The starting design is a 64-residue helical minibinder, modelled against a DUF2007 domain-containing protein from Gammaproteobacteria. All structures and binding outcomes described here are computational predictions, not experimental measurements.

Target sequence: MELVYTHPSHLVVAQARHALERLAIPCVVHNEYAAGAAGELAPIDTWPELWVTRSRDAERARLAIERAQAAIEEADWRCPRCASESPATFEFCWHCGQGRSGG

Starting binder: RSMEELMRDYPPEYRDQFERFLRLFREGDPAGRAEIRRLMKQLYAILGEEFKEFVRELVRERNQ

Predicted starting complex, target first:
């Protein structure tokens, strides 16, 4: 097993885990709920940790997490039909359903 | 399975975020649009494609 990601927020670690699951990379989370209720940050030595089961997956797991983080930070886009803004990860307008590009 | 059933396996703060998203989506108040976008990013990060498909269906139902 090899540690590939940790963050004081279990929400951020869950996001990273999801990226690995999309690639079918076997992984486990340690200290998953160390933070208290209401989203408190955990002490550093009890932060949630994302581990890959097989060390040979570690590098591609780190790249996948990095790419998923970058995709979330992409700018919102404006719908050409209704001018509403939608997150970059959504290929349709949340307000009217219009496709983002070519669709 | 419904999003409510999926959320049962998650800590309460994730459920609160989901319920807040639904309330703002149904209200349609322009003042809530920035928060809707923030919640969509957070919930997609946690729930993935199932949440995106849920939102797609919400939009279709509104357009009926």
């Amino acid at each position: 097993m090899e540690l590939v990601y940790t963050h004081p927020s279990h929400l951020v670690v869950a996001q990273a885990r999801h990226a690995l699951e999309r690639l079918a990379i076997p992984c486990v989370v340690h200290n998953e709920y160390a933070a208290g209720a209401a989203g408190e940050l955990a002490p550093i030595d009890t932060w949630p940790e994302l581990w890959v089961t097989r060390s040979r997956d570690a590098e591609r797991a780190r790249l996948a997490i990095e790419r998923a983080q970058a995709a979330i930070e992409e700018a919102d886009w404006r719908c050409p039909r209704c001018a509403s803004e939608s997150p970059a990860t959504f290929e349709f307008c949340w307000h009217c359903g219009q496709g983002r590009s070519g669709g | 399975r419904s999003m409510e059933e999926l959320m049962r396996d998650y800590p309460p703060e994730y459920r609160d975020q989901f319920e807040r998203f639904l309330r703002l989506f149904r209200e349609g108040d322009p003042a809530g649009r920035a928060e809707i976008r923030r919640l969509m990013k957070q919930l997609y990060a946690i729930l993935g494609e199932e949440f995106k498909e849920f939102v797609r269906e919400l939009v279709r139902e509104r357009n009926q």

The binder sits mainly on its third and fourth helices. Its I36, M40, Y44, F51, V55 and V59, joined by F25 from helix 2, cover an aromatic patch formed by target F90, F92 and W94. Around that patch, binder R37, K41, K52 and R56 form salt bridges with the target's acidic D76, E85 and E91. In a second region, binder P11, Y14, A45 and I46 meet target H10, L11, Q15 and Y33. Each step below mutates the parent, meaning the best design so far, and is judged against it.

## Step 1: G48T

G48T is expected to hurt, so the parent stays. Binder G48 lies in the loop between helices 3 and 4, grazing target H18. The variant cannot be placed reliably on the target, leaving no new contacts to inspect. One possibility is that the loop accommodates a beta-branched residue poorly.

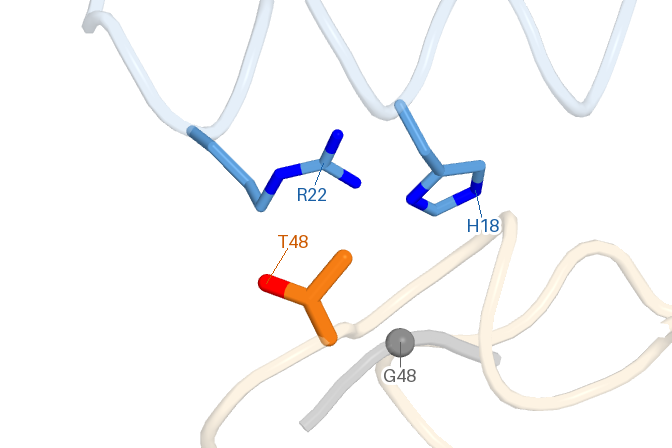
Binder G48T near target H18 and R22, with the old residue in gray, the new side chain in orange and target residues in blue. These views use one predicted model apiece and draw its polar contacts as dashes; only those that persist from model to model count as bonds in the text.

## Step 2: A45H/V55M/R56E/V59W

A45H/V55M/R56E/V59W is a large predicted loss and is dropped. In the parent, A45 rests on target Q15, while V55 and V59 cover the aromatic patch and R56 pairs with target E91. No dependable binding geometry emerges for the variant. Three larger side chains may crowd the interface, and the new glutamate may repel target E91, but these effects cannot be separated.

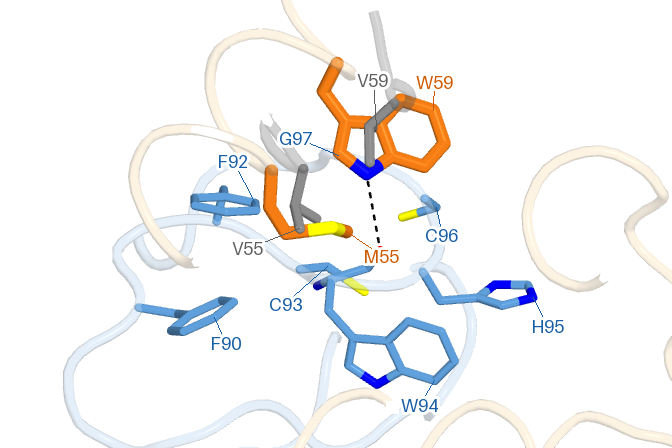
Binder V59W and V55M with target F90 and the stretch from F92 to G97.

## Step 3: E13N/R37S/R56M/V59A

E13N/R37S/R56M/V59A is disfavored by the calculation and left behind. Binder S37 makes a hydrogen bond to target D76, where arginine formed salt bridges with D76 and E85. Binder M56 still lies against target F92 but cannot pair with E91, and binder A59 only skims target W94 and C96. Position 13 has no lasting contact in either form. Added packing by binder V55 and N63 apparently fails to compensate.

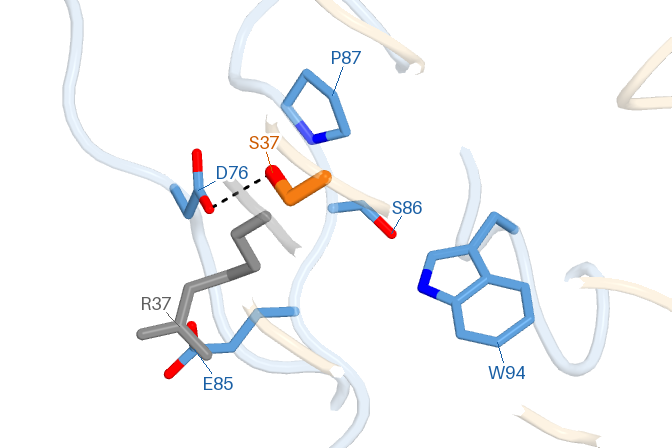
Binder R37S with target D76, E85, S86, P87 and W94.

## Step 4: E49Q

E49Q leaves the prediction about where it was, and the parent is retained. This binder position in helix 4 holds no steady contact with the target as glutamate or glutamine, so removing its charge alters no direct interaction.

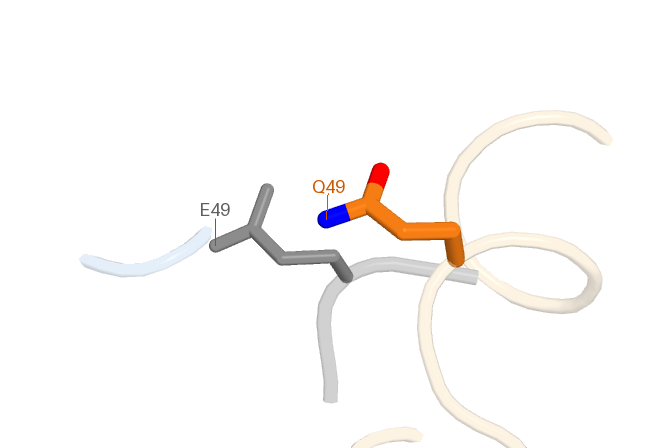
Binder E49Q, with no target residue near enough to draw.

## Step 5: E49K

E49K is also neutral in the calculation and is not kept. A lysine might seem suited to a target with several acidic residues at the site, but it finds no regular partner here. Positive charge probably needs to be well placed to count.

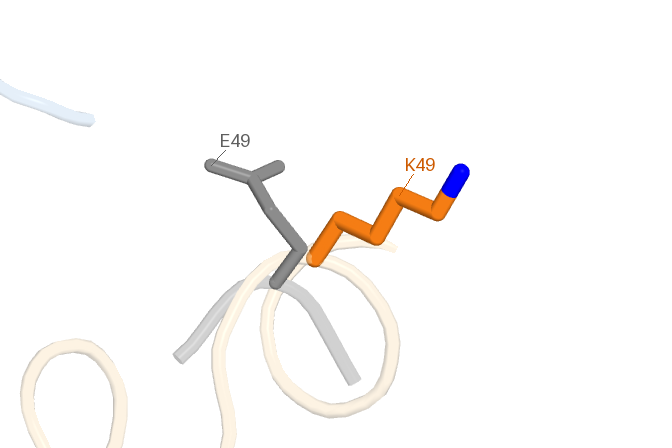
Binder E49K, with no target residue within drawing distance.

## Step 6: M7F/Y14F/A31S/R33E

M7F/Y14F/A31S/R33E makes little predicted difference, so the parent stands. Without its hydroxyl, binder F14 stays on target L11 but loses the hydrogen bond and packing with H10. Binder E33 still leans on target W94 while giving up the hydrogen bond to H95, and binder V59 slips off target C96. Positions 7 and 31 do not engage the target. The lost hydrogen bonds appear dispensable, although opposing effects could be cancelling.

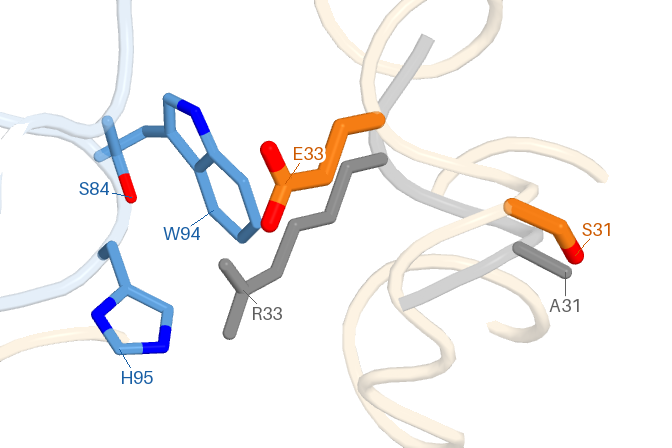
Binder R33E and A31S beside target S84, W94 and H95.

## Step 7: E13D

E13D is expected neither to help nor to hurt, and is set aside. The mutation shortens an acidic side chain in binder helix 2 while preserving its charge. In this parent, neither version touches the target consistently.

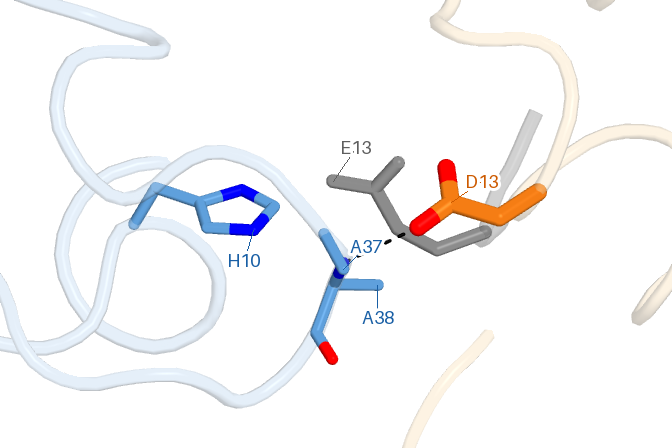
Binder E13D with target H10, A37 and A38.

## Step 8: G48Q

G48Q comes out roughly level with the parent in the calculation and is not adopted. The glutamine brushes target Q15, H18 and R22, and binder P11 gains packing on target H10. The loop can therefore accept a side chain, which suggests that threonine's problem in step 1 is its shape close to the backbone.

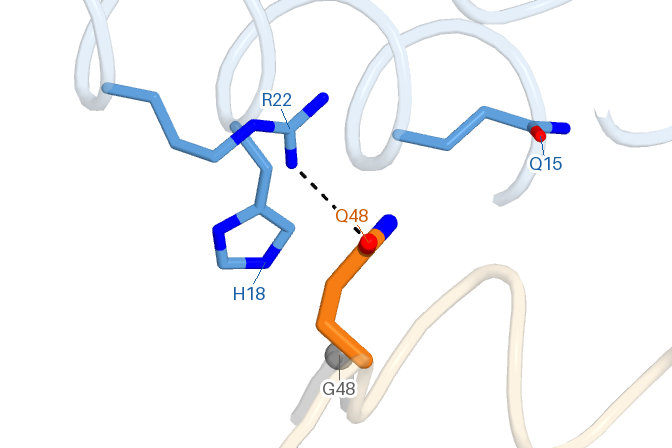
Binder G48Q with target Q15, H18 and R22.

## Step 9: M7V/D9E/R33H/L47F

M7V/D9E/R33H/L47F is a predicted gain, and all four mutations enter the parent. Binder H33 keeps the packing on target W94 but drops the hydrogen bond to H95, and binder R37 loses its salt bridge with target E85. Binder F47, like the leucine before it, only grazes target H18, while positions 7 and 9 have no stable contact. These contacts do not explain the gain, and no single mutation can be credited.

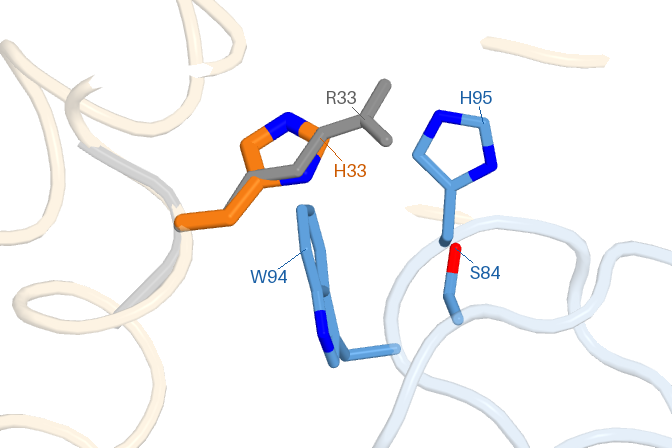
Binder R33H beside target S84, W94 and H95.

## Step 10: M40L

M40L has no appreciable predicted effect, and methionine stays. From the middle of binder helix 3, either side chain nestles against target P87, F90 and W94. The two are hydrophobic and similar in volume, which is probably what this spot requires.

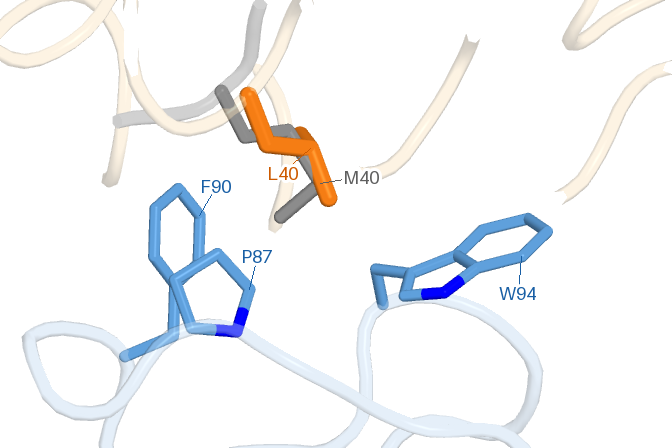
Binder M40L with target P87, F90 and W94.

## Step 11: Y14V

Y14V is favored by the calculation and carried forward. The valine, in binder helix 2, keeps contact with target L11 but gives up tyrosine's hydrogen bond and packing with H10. Nearby, binder P11 now presses on target H10 and E32, and the backbone of binder E9 hydrogen-bonds to target Y33. Removing the bulky ring plausibly lets the neighboring loop settle closer, so a mutation can pay off through other residues.

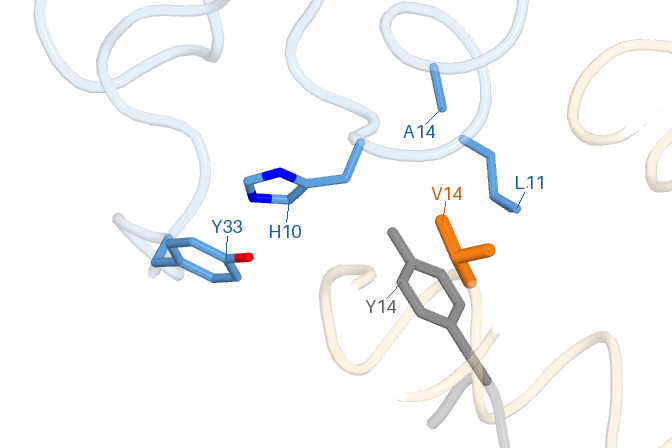
Binder Y14V with target H10, L11, A14 and Y33.

## Step 12: F25V

F25V gives a predicted loss, so phenylalanine is retained. Its ring reaches from binder helix 2 to target W94, which valine can hardly touch. Binder V59 regains target C96, but binder E13 loses the packing it has by now developed on target S9. Position 25 seems to need reach, and a smaller residue may also loosen the binder's own core.

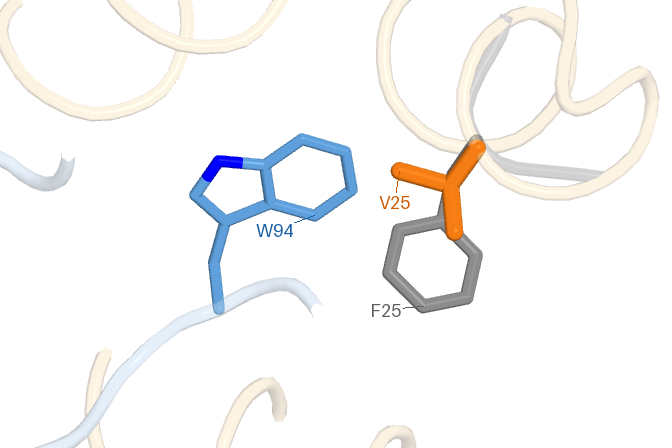
Binder F25V and target W94.

## Step 13: P11I

P11I is expected to hurt badly and is discarded. The proline, in the loop between binder helices 1 and 2, fits against target H10, E32 and Y33. Isoleucine leaves that site and merely brushes target H18 in a shifted pose. Binder E9 and E13 lose their hydrogen bonds to target Y33 and S9, although binder K41 picks up target I72. Proline's rigid ring probably holds the loop in a shape that supports its neighbors' contacts.

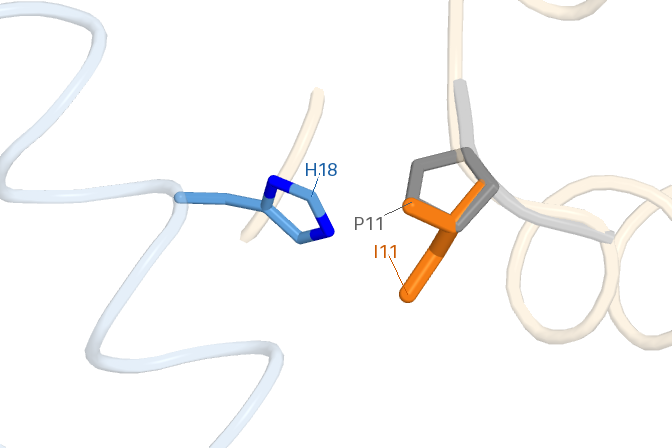
Binder P11I with target H18, the old binder laid onto the new pose.

## Step 14: F51M

F51M is expected to help and joins the parent. Phenylalanine in binder helix 4 lies against target F90, whereas methionine has no persistent target contact. Meanwhile, the backbone of binder Q42 gains a hydrogen bond to target Q15. The more flexible side chain may let the helices seat differently, though the local contacts alone do not account for the result.

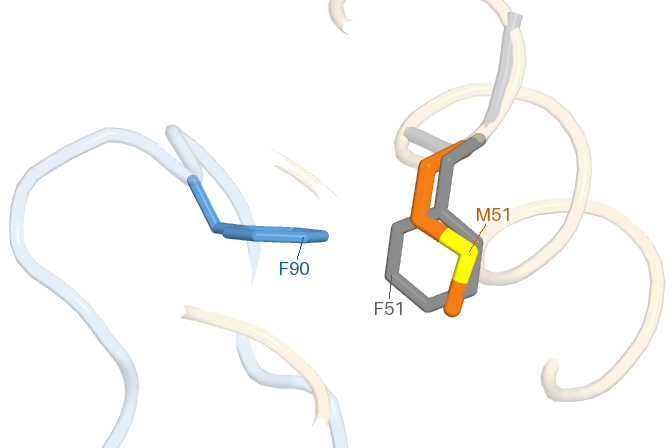
Binder F51M and target F90.

## Step 15: I46V

I46V brings a predicted gain and is kept. At the end of binder helix 3, valine preserves the packing on target A14 and Q15 and the hydrogen bond from its own backbone to target H18. Only the contact with target L11 disappears. With no new contact to point to, relief of crowding against the target helix is a tentative explanation.

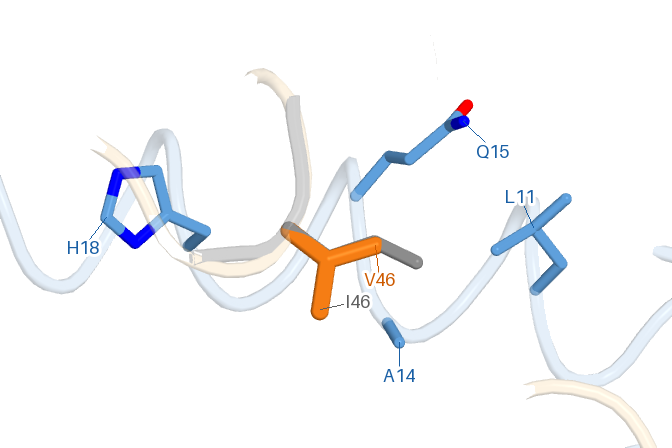
Binder I46V with target L11, A14, Q15 and H18.

## Step 16: P11R/Y44F/V46L/R62N

P11R/Y44F/V46L/R62N is strongly disfavored by the calculation, and the parent is unchanged. Binder R11 trades proline's packing for a hydrogen bond to the backbone of target G36, while binder E9 and E13 let go of target Y33 and S9. Binder L46 packs against target L11 in place of A14 and Q15. Binder N62 loses arginine's hydrogen bonds to the target backbone at W94 and H95, whereas binder F44 keeps tyrosine's contacts. Step 13 makes the loss of proline a likely contributor, but the other mutations may share the cost.

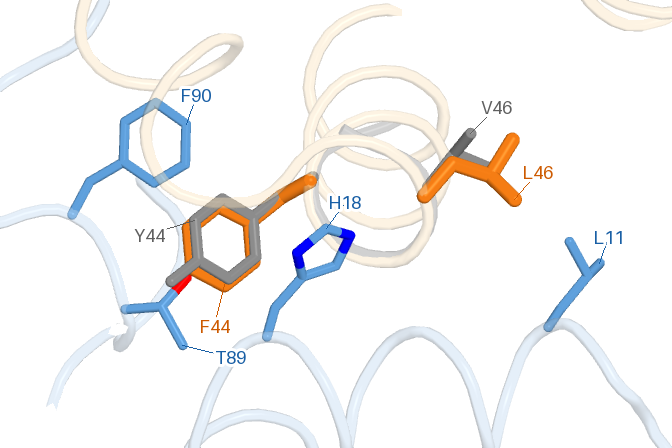
Binder V46L and Y44F with target L11, H18, T89 and F90, the old binder laid onto the new pose.

## Step 17: P11K/Q17S/G48Y/R62L

P11K/Q17S/G48Y/R62L produces a large predicted loss and is not carried forward. The variant's placement is too uncertain to read contacts from. In the parent, Q17 and G48 only skim target L11 and H18, whereas P11 and R62 are closely engaged. Replacing the latter pair is the likelier cause, since lysine lacks proline's rigidity and a leucine side chain cannot form hydrogen bonds.

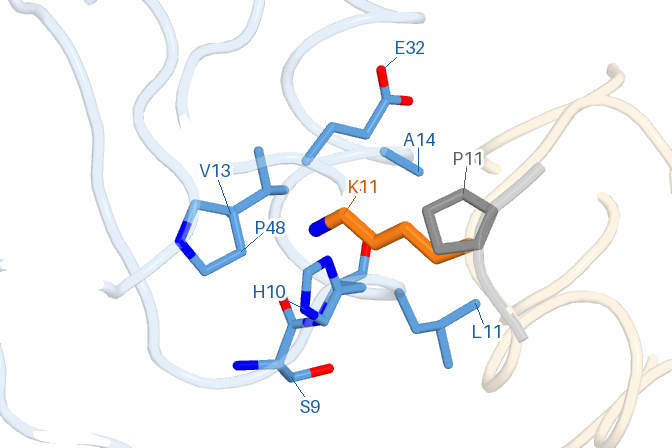
Binder P11K near target S9, H10, L11 and E32, the variant laid onto the earlier design's pose.

## The resulting design

The best design is the one from step 15, which carries M7V/D9E/Y14V/R33H/I46V/L47F/F51M. It is a large predicted gain over the start, and its interface is modelled with confidence.

Final binder: RSMEELVREYPPEVRDQFERFLRLFREGDPAGHAEIRRLMKQLYAVFGEEMKEFVRELVRERNQ

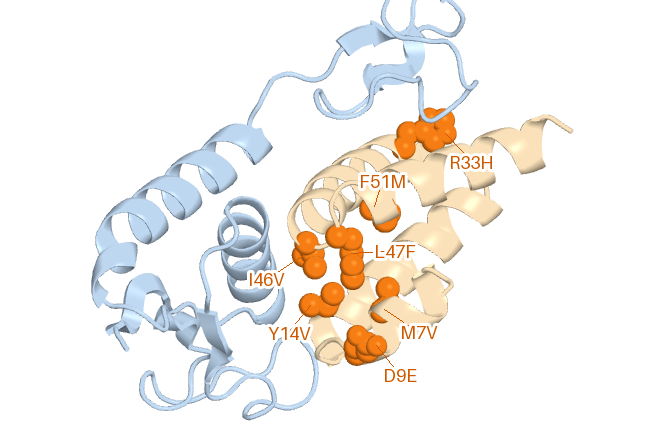
The whole final complex, with the target in pale blue, the binder in pale orange and side chains that differ from the start as orange spheres.

## What this target wants

The predictions favor a hydrophobic cover over target F90, F92 and W94, supplied by binder F25, I36, M40, Y44, V55 and V59. Position 25 does better with a large ring than with valine, while position 40 accepts methionine or leucine. Around this patch, the favored designs keep long basic side chains: binder R37 and K41 for target D76, binder K52 and R56 for target E91, and binder R62 for the target backbone at W94 and H95. Support for these basic residues comes from modelled contacts and combined mutations, so their individual worth is uncertain.

In the second region, the calculation favors proline at binder position 11, against target H10, E32 and Y33. It also prefers compact valines at binder positions 14 and 46, facing the target helix that bears L11, A14 and Q15. At binder position 51, methionine is preferred to phenylalanine despite making less direct contact.

The predictions argue against replacing binder P11, shrinking F25 or putting threonine at position 48. They also disfavor combinations that remove the binder's salt bridges while resizing its hydrophobic residues on helix 4. Changing charge where the binder has no target partner, as at position 49, is expected to achieve little.